# An antibody Fv against an EthD domain-containing protein

The target is an EthD domain-containing protein from the fungal order Pleosporales, and the sequence may cover just one domain of it. The site is a largely helical surface with adjoining loops, mixing charged, polar and hydrophobic side chains.

Target sequence: MAGGQVIVAYPRKEGYKFNKEYYLSTHMPLAAKHWKKHGMKSYTVTELSADGPYTYSVVIEFESAEGWGAAATDPNTKDVMEDVPNFSSEQPILISGGVISRETV

Starting Fv: VH: EVQLVQSGAEVKKPGSSVKVSCKASGGTLSGYAVSWVRQAPGQGLEWMGVINTFFGTTNYAQKFQGRVTITADESTSTAYMELSSLRSEDTAVYYCARGYKRKFSGSLAYWGQGTLVTVSS VL: NFMLTQPHSVSESPGKTVTISCTRSSGSILLFFVQWYQQRPGSAPTTVIYEDNKRPSGVPDRFSGSIDSSSNSASLTISGLKTEDEADYYCQSTDSGRLHFVFGGGTKLTVL

In silico complex, binder last:
Amino acid sequence: MAGGQVIVAYPRKEGYKFNKEYYLSTHMPLAAKHWKKHGMKSYTVTELSADGPYTYSVVIEFESAEGWGAAATDPNTKDVMEDVPNFSSEQPILISGGVISRETV
Amino acid sequence: EVQLVQSGAEVKKPGSSVKVSCKASGGTLSGYAVSWVRQAPGQGLEWMGVINTFFGTTNYAQKFQGRVTITADESTSTAYMELSSLRSEDTAVYYCARGYKRKFSGSLAYWGQGTLVTVSS
Amino acid sequence: NFMLTQPHSVSESPGKTVTISCTRSSGSILLFFVQWYQQRPGSAPTTVIYEDNKRPSGVPDRFSGSIDSSSNSASLTISGLKTEDEADYYCQSTDSGRLHFVFGGGTKLTVL
Repeated sequence: MAGGQVIVAYPRKEGYKFNKEYYLSTHMPLAAKHWKKHGMKSYTVTELSADGPYTYSVVIEFESAEGWGAAATDPNTKDVMEDVPNFSSEQPILISGGVISRETV
Repeated sequence: EVQLVQSGAEVKKPGSSVKVSCKASGGTLSGYAVSWVRQAPGQGLEWMGVINTFFGTTNYAQKFQGRVTITADESTSTAYMELSSLRSEDTAVYYCARGYKRKFSGSLAYWGQGTLVTVSS
Repeated sequence: NFMLTQPHSVSESPGKTVTISCTRSSGSILLFFVQWYQQRPGSAPTTVIYEDNKRPSGVPDRFSGSIDSSSNSASLTISGLKTEDEADYYCQSTDSGRLHFVFGGGTKLTVL
């Protein structure tokens, strides 16, 4: 019922580069390896519409609202963050919060 | 062990440009990040920019944006830094430095010997 | 952007231990690797610590690196000081996107 989310989005700028195969096959598994112990449950990667301000996003689900806070203090998180230039020319935004509702329609 | 060998010292007039080379021997620059760092007399280290050869991207310190161009020729394992519109305060030793591993590294592992660029009228 | 702040100078006697601090002005230091470089007069820098606490081959184990989250700082510790350790020491780290590298202002170590 309760949980946390982290949303990461990569800006769309003229001339951007993004390696989606690396992101899916290497980067996200690296994140999952280190953040599973902090309650990381799942992630959803989206290739965003070409007319919007972002290119790719991921929504990462955590068991608790505190999961990202725990992940952010894990020494291994540096390895995840250091990997970004290997697949993205752009600095992502990262936002997080507690889940207040989850519904199926 | 890779060794980075830079081009020789240069004396330049204000308003001109300089292009410094950095050649790898005993290794390669291909697939690595290569940074340029300068040091004015009696001053600290100042990062100028990086070329990420594995991805074909460059990033420059804001101070040098529009005046610096960093390139690499992977066939010769040589990186270049060109600084334009030179001023006397650009007098410094210019270093190239390569990362520890293929792909990105936020660290500088191997340093060139430095190239003194003197800007005077 | 952010800054890395180091003491301007430190001194200590041969055989003793010195610690050089490096404080990050914004962003949690726990999310950013810190490197340390040694530069002797007239020479290119050399790397003594990378990725917070790793030593390159050939760097003695009396050089160590550490991170303190409460002060948002990194430290270079040199034990068993030798006169050849007299040099300038710089810390370095990156911004959140790993697009830019930033050096600290440098610390002159005097061994007397």

Nothing here is assayed: every structure and every effect on binding is a model's prediction. Numbering is sequential along each chain. Binder residues are marked heavy or light, and all others belong to the target. Each step is compared with the baseline, the best design so far.

Step 1. Q: Does mutating heavy lysine 103 to tyrosine enhance affinity over the baseline? A: No, predicted affinity is greatly diminished. Heavy Lys103, in CDR-H3, rests against the target's Asn86, while the variant cannot be placed reliably on the target. A rigid ring may not fit where the flexible lysine does. The baseline stands.

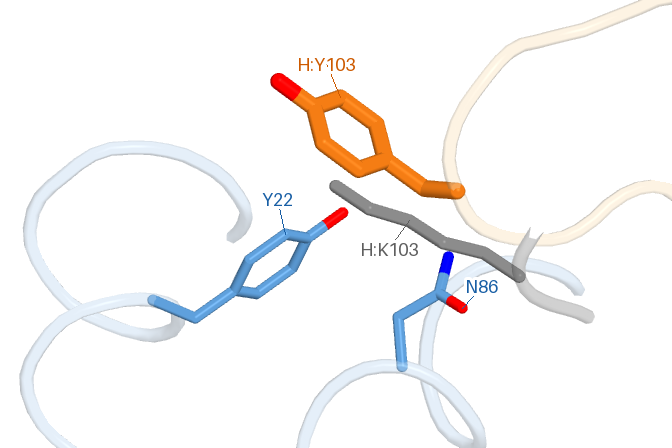
Heavy lysine 103 to tyrosine, with the old side chain gray, the new one orange, and target Tyr22 and Asn86 blue. Here and below, any dashes link polar atoms that lie close in one sampled model; the text goes by what most predictions agree on, which may be fewer bonds.

Step 2. Q: Should we prioritize heavy phenylalanine 104 to asparagine when choosing binders to make? A: No, deprioritize it; predicted binding falls steeply. Heavy Phe104 lies against Glu82 and Pro85 and has a backbone hydrogen bond to Asn86. With asparagine, no dependable binding mode emerges. A small polar amide is probably a poor substitute for a broad hydrophobic face against proline.

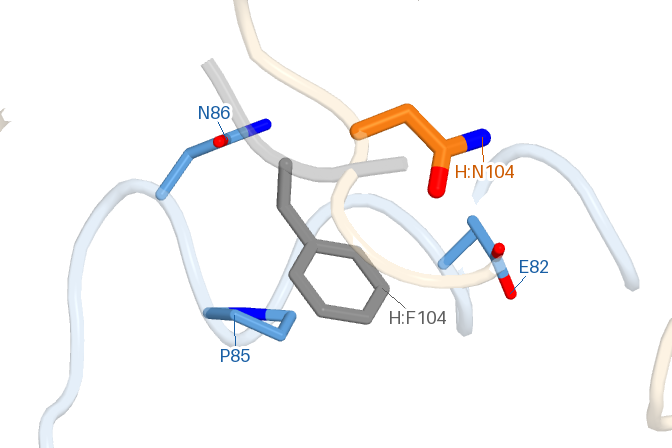
Heavy phenylalanine 104 to asparagine, laid onto the baseline pose, with target Glu82, Pro85 and Asn86.

Step 3. Q: Should heavy arginine 102 to glycine, with light leucine 31 to serine, be considered a downgrade? A: Yes, a large predicted downgrade, so neither is kept. Heavy Arg102 has no lasting target contact, and light Leu31, in CDR-L1, touches Ala72. The variant's placement is uncertain. Glycine may loosen CDR-H3, or serine may forfeit hydrophobic contact, but we cannot separate the two.

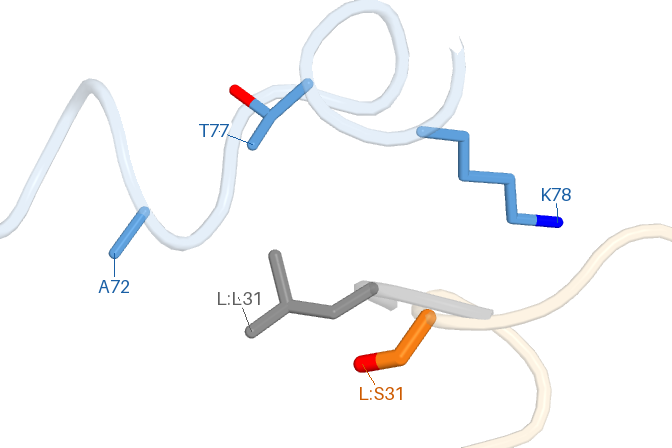
Light leucine 31 to serine, with target Ala72, Thr77 and Lys78.

Step 4. Q: With light serine 96 mutated to phenylalanine, would the binder hold the target more firmly? A: Yes, more firmly in the model. Light Ser96, in CDR-L3, hydrogen-bonds to Gln91, whereas the phenylalanine settles against Met81 and Pro92. Light Ile29 also gains a backbone hydrogen bond to Lys78. Covering this hydrophobic patch seems worth more than the serine's polar contact. The variant becomes the baseline.

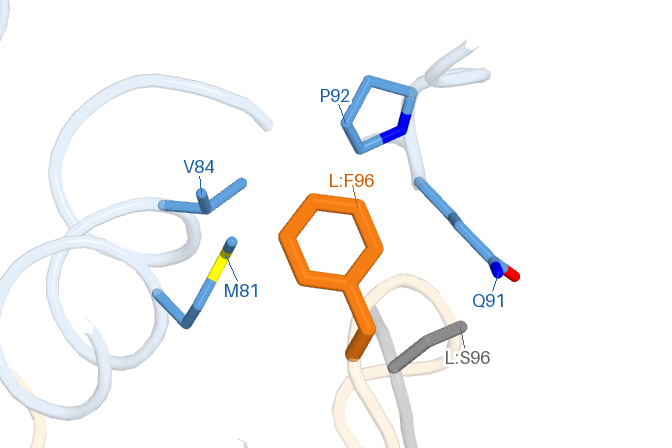
Light serine 96 to phenylalanine, with target Met81, Val84, Gln91 and Pro92.

Step 5. Q: Can the heavy glycine 106 to lysine variant out-bind the baseline? A: No, it is predicted to fall far short. Heavy Gly106 makes a backbone hydrogen bond to Glu82. Lysine might seem a natural partner for that acid, yet the model finds no convincing pose. Such a close approach probably leaves little room for a long side chain. Glycine stays.

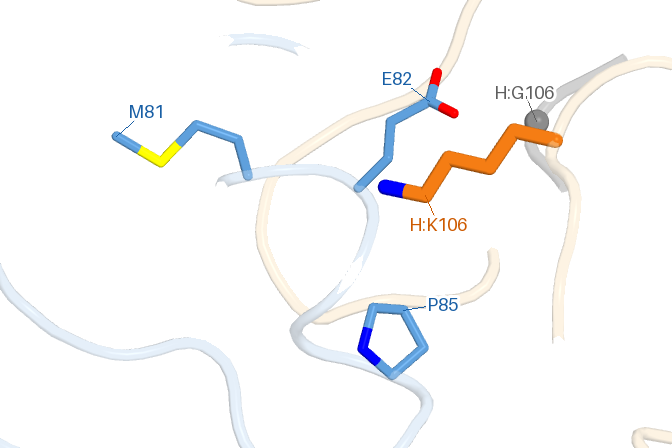
Heavy glycine 106 to lysine, with target Met81, Glu82 and Pro85.

Step 6. Q: Does heavy lysine 103 to serine, with light arginine 98 to histidine, improve, impair or maintain binding? A: It is predicted to impair it severely. In this baseline, heavy Lys103 hydrogen-bonds to Tyr22 and lies along Tyr22 and Asn86, while light Arg98 only grazes Gln91. The variant has no trustworthy pose. Serine may be too short to reach Tyr22, though the histidine could share the blame. Both are dropped.

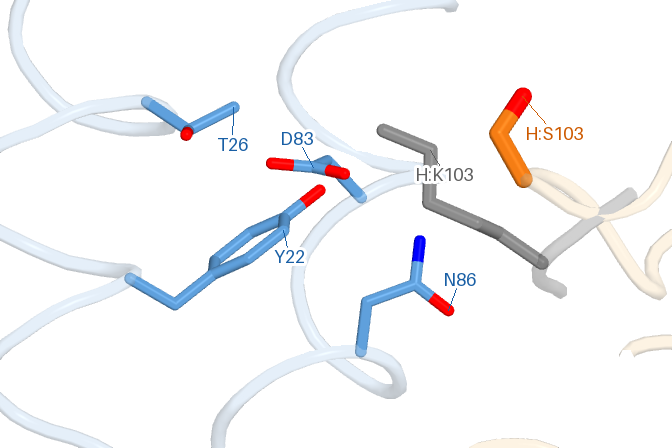
Heavy lysine 103 to serine, laid onto the baseline pose, with target Tyr22, Thr26, Asp83 and Asn86.

Step 7. Q: Does heavy phenylalanine 104 to leucine, with light leucine 31 to aspartate, enhance affinity? A: No, computed affinity is much diminished, and the baseline stands. Heavy Phe104 meets Pro85 and bonds through the backbone to Asn86, and light Leu31 touches Ala72. How the variant would sit is unclear. Losing the flat ring and putting a charge beside alanine are both plausible costs.

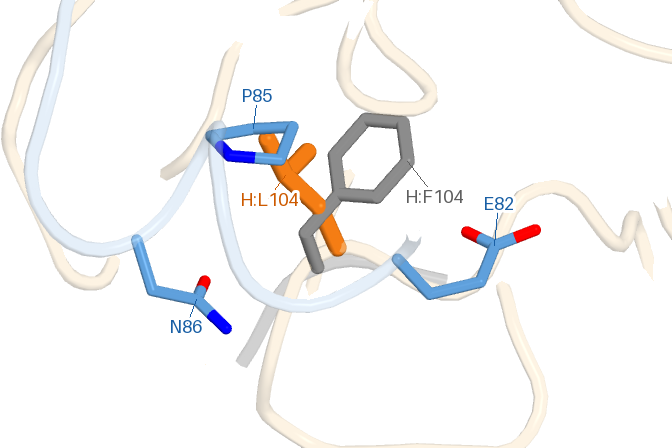
Heavy phenylalanine 104 to leucine, laid onto the baseline pose, with target Glu82, Pro85 and Asn86.

Step 8. Q: Should we prioritize light phenylalanine 33 to tyrosine, with light phenylalanine 96 to leucine? A: Yes, prioritize it; predicted binding rises. Light Tyr33 keeps the ring's contacts with Lys78 and Glu82 and adds packing and a hydrogen bond to Asp79, a good partner for a hydroxyl. Light Leu96 still covers Met81 and Pro92, reaches Leu94, and gains a backbone hydrogen bond to Gln91. Either mutation may drive the gain, and both enter the baseline.

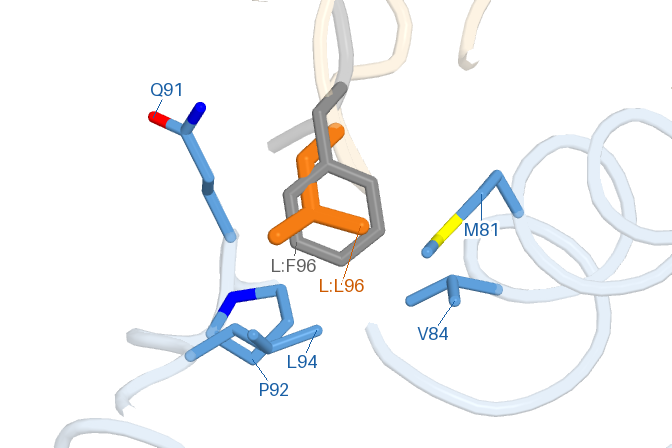
Light phenylalanine 96 to leucine, with target Met81, Val84, Gln91, Pro92 and Leu94.

Step 9. Q: Should light phenylalanine 32 to leucine, with light arginine 98 to glycine, be considered a downgrade? A: No, a predicted upgrade. Light position 32 keeps its backbone hydrogen bond to Lys78. Light Arg98 leans on Gln91, whereas the glycine merely brushes Pro85, and light Asp52 gains packing against Lys78. These small shifts do not clearly explain the result; shedding bulk may let the loops settle. Both mutations are carried forward.

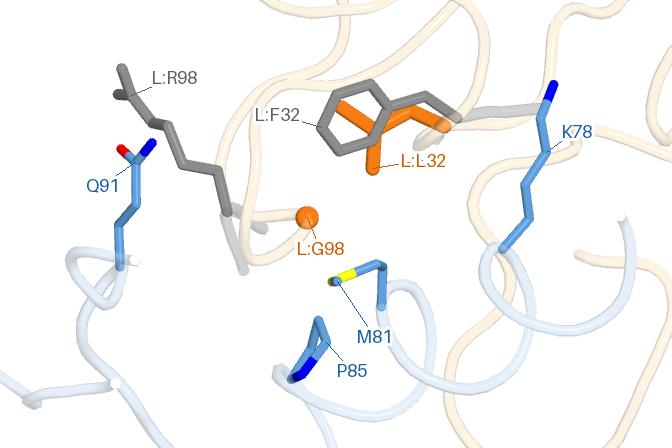
Light phenylalanine 32 to leucine and light arginine 98 to glycine, with target Lys78, Met81, Pro85 and Gln91.

Step 10. Q: With heavy phenylalanine 104 to methionine and light leucine 30 to phenylalanine, would the binder hold on more firmly? A: No, less firmly, the model predicts. Heavy Met104 retains the Pro85 and Asn86 contacts but loses Glu82. Light Phe30 gives up the leucine's contact with Thr73 and only skims Ala72 and Lys78. Light Leu96 also loses its Met81 packing and Gln91 bond. Gains elsewhere, including a hydrogen bond from heavy Asn52 to Asn86, apparently do not compensate. Neither mutation is kept.

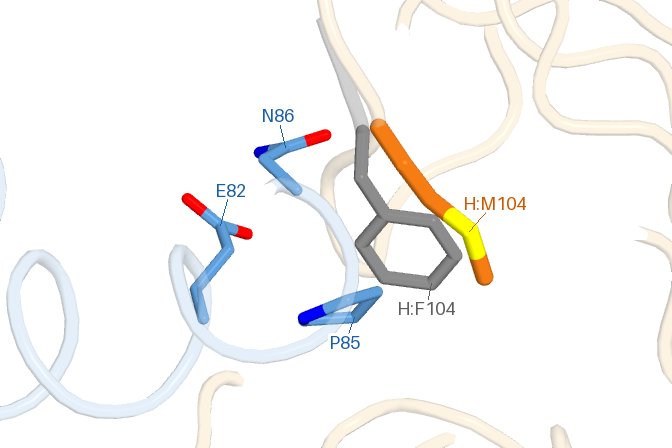
Heavy phenylalanine 104 to methionine, with target Glu82, Pro85 and Asn86.

Step 11. Q: Can a variant with light leucine 32 to glutamate and light aspartate 52 to tryptophan out-bind the baseline? A: No, its computed binding falls far short. Both original residues hold Lys78: light Leu32 by a backbone hydrogen bond, and light Asp52, in CDR-L2, by packing and a salt bridge. The variant has no reliable placement. Losing the salt bridge is a plausible cause, though it is not tested alone. The baseline is unchanged.

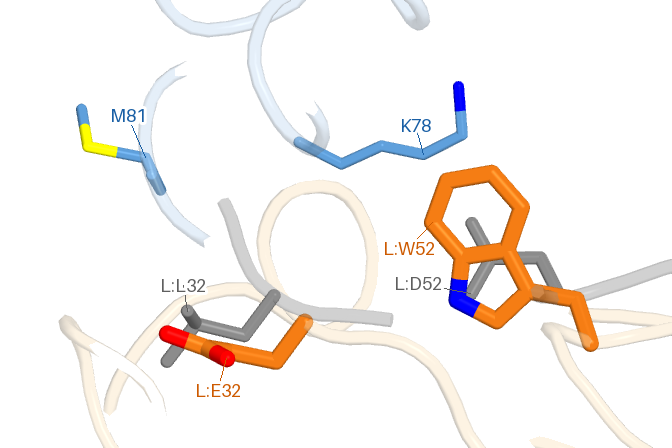
Light aspartate 52 to tryptophan and light leucine 32 to glutamate, with target Lys78 and Met81.

Step 12. Q: Does light tyrosine 33 to histidine, with light glycine 97 to aspartate, improve, impair or maintain binding? A: It is expected to impair it greatly. Light His33 keeps the Asp79 hydrogen bond and most of the tyrosine's packing, and adds a backbone bond to Glu82. Light Gly97 grazes Val84, Pro85 and Pro92, while the aspartate just reaches Gln91. Meanwhile Glu82 loses its salt bridge with heavy Lys101, its packing with heavy Phe104 and its backbone bond with heavy Gly106. The pair seems to unsettle CDR-H3, and is set aside.

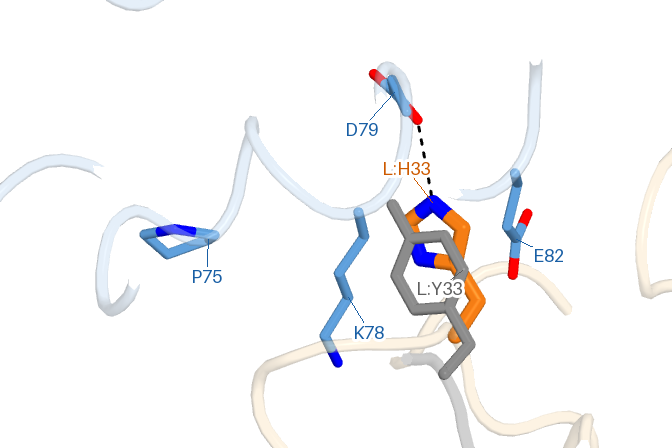
Light tyrosine 33 to histidine, with target Pro75, Lys78, Asp79 and Glu82.

Step 13. Q: Does the heavy asparagine 52 to methionine variant show enhanced affinity? A: No, predicted affinity is diminished. Heavy Asn52, in CDR-H2, hydrogen-bonds to the backbone of Pro85. Methionine's side chain cannot donate that bond and makes only faint contact there. Heavy Phe54 and heavy Lys103 also lose contacts with Tyr22, and heavy Phe55 with Asn86, suggesting that the amide helps position its neighbours. Asparagine stays.

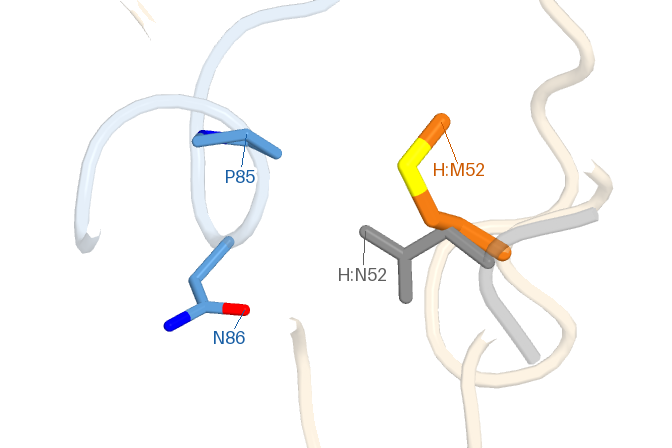
Heavy asparagine 52 to methionine, with target Pro85 and Asn86.

Step 14. Q: Should we prioritize heavy threonine 57 to tryptophan? A: No, deprioritize it; modelled binding falls sharply. Heavy Thr57 scarcely reaches Lys17 and Ser89, whereas tryptophan presses against Lys17, Phe87 and Ser88, and CDR-L3 gains contacts too. However, heavy Phe55 loses its packing and backbone bond with Lys17, and heavy Phe54 loses Asn86. The large ring appears to win its contacts by displacing more valuable ones.

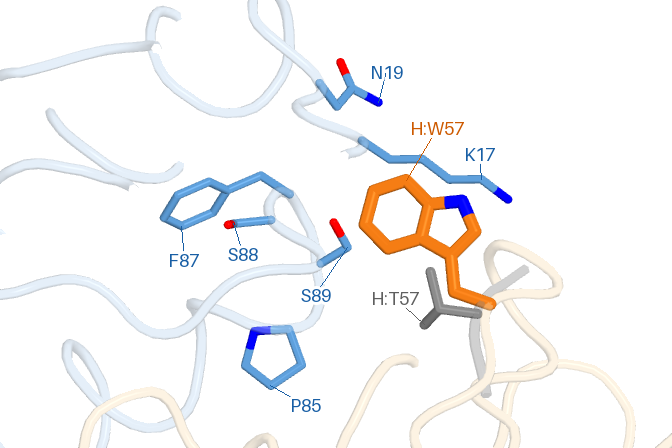
Heavy threonine 57 to tryptophan, with target Lys17, Asn19, Pro85, Phe87, Ser88 and Ser89.

Step 15. Q: Should heavy lysine 103 to leucine, with light tyrosine 33 to arginine, be considered a downgrade? A: Yes, a large predicted downgrade. Heavy Leu103 still touches Asn86 but loses the hydrogen bond to Tyr22. Light Arg33 stays against Lys78 and replaces the ring's contacts with Asp79 and Glu82 by salt bridges. Heavy Phe54 loses Tyr22 and Asn86, and heavy Phe55 its bond to Lys17. The new charge pairs seemingly cannot offset these losses, and neither mutation is kept.

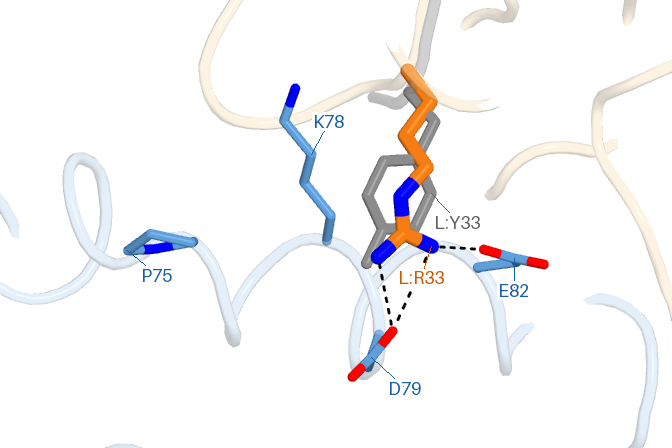
Light tyrosine 33 to arginine, with target Pro75, Lys78, Asp79 and Glu82.

The best design in the series comes from step 9 and is predicted to bind far better than the start. Its mutations all lie in the light chain: phenylalanine 32 to leucine, phenylalanine 33 to tyrosine, serine 96 to leucine and arginine 98 to glycine.

Final Fv: VH: EVQLVQSGAEVKKPGSSVKVSCKASGGTLSGYAVSWVRQAPGQGLEWMGVINTFFGTTNYAQKFQGRVTITADESTSTAYMELSSLRSEDTAVYYCARGYKRKFSGSLAYWGQGTLVTVSS VL: NFMLTQPHSVSESPGKTVTISCTRSSGSILLLYVQWYQQRPGSAPTTVIYEDNKRPSGVPDRFSGSIDSSSNSASLTISGLKTEDEADYYCQSTDLGGLHFVFGGGTKLTVL

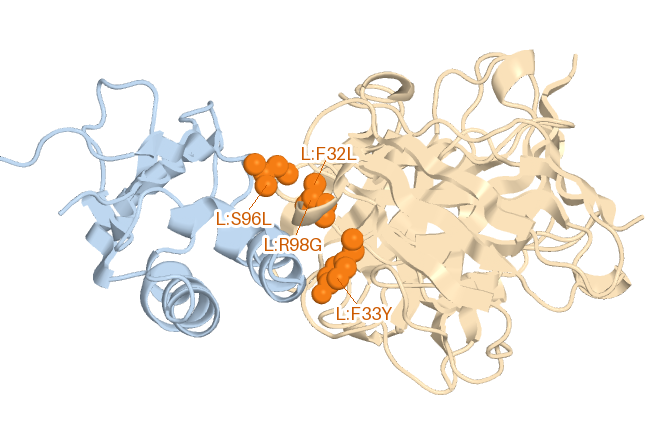
The final complex, with the target pale blue, the binder pale orange, and side chains that differ from the start as orange spheres.

What, then, does this target want? In the heavy chain, the predictions favor a close fit around the target's Glu82, Pro85 and Asn86: a positive charge at heavy 101, an aromatic ring at heavy 104, glycine at heavy 106 and a small hydrogen-bond donor at heavy 52. Heavy Lys103 and heavy Phe54 reach Tyr22, while heavy Phe55 and heavy Gly56 hold Lys17.

In the light chain, they favor a hydrophobic side chain at light 96 beside Met81, the only gain isolated by a single mutation. Paired mutations support tyrosine at light 33 for Asp79, aspartate at light 52 for Lys78, leucines at light 30 to 32 and glycine at light 98. The predictions argue against bulk at heavy 57 or 106, against replacing heavy Lys103 or heavy Phe104, and against new contacts that come at the expense of those CDR-H2 and CDR-H3 already make.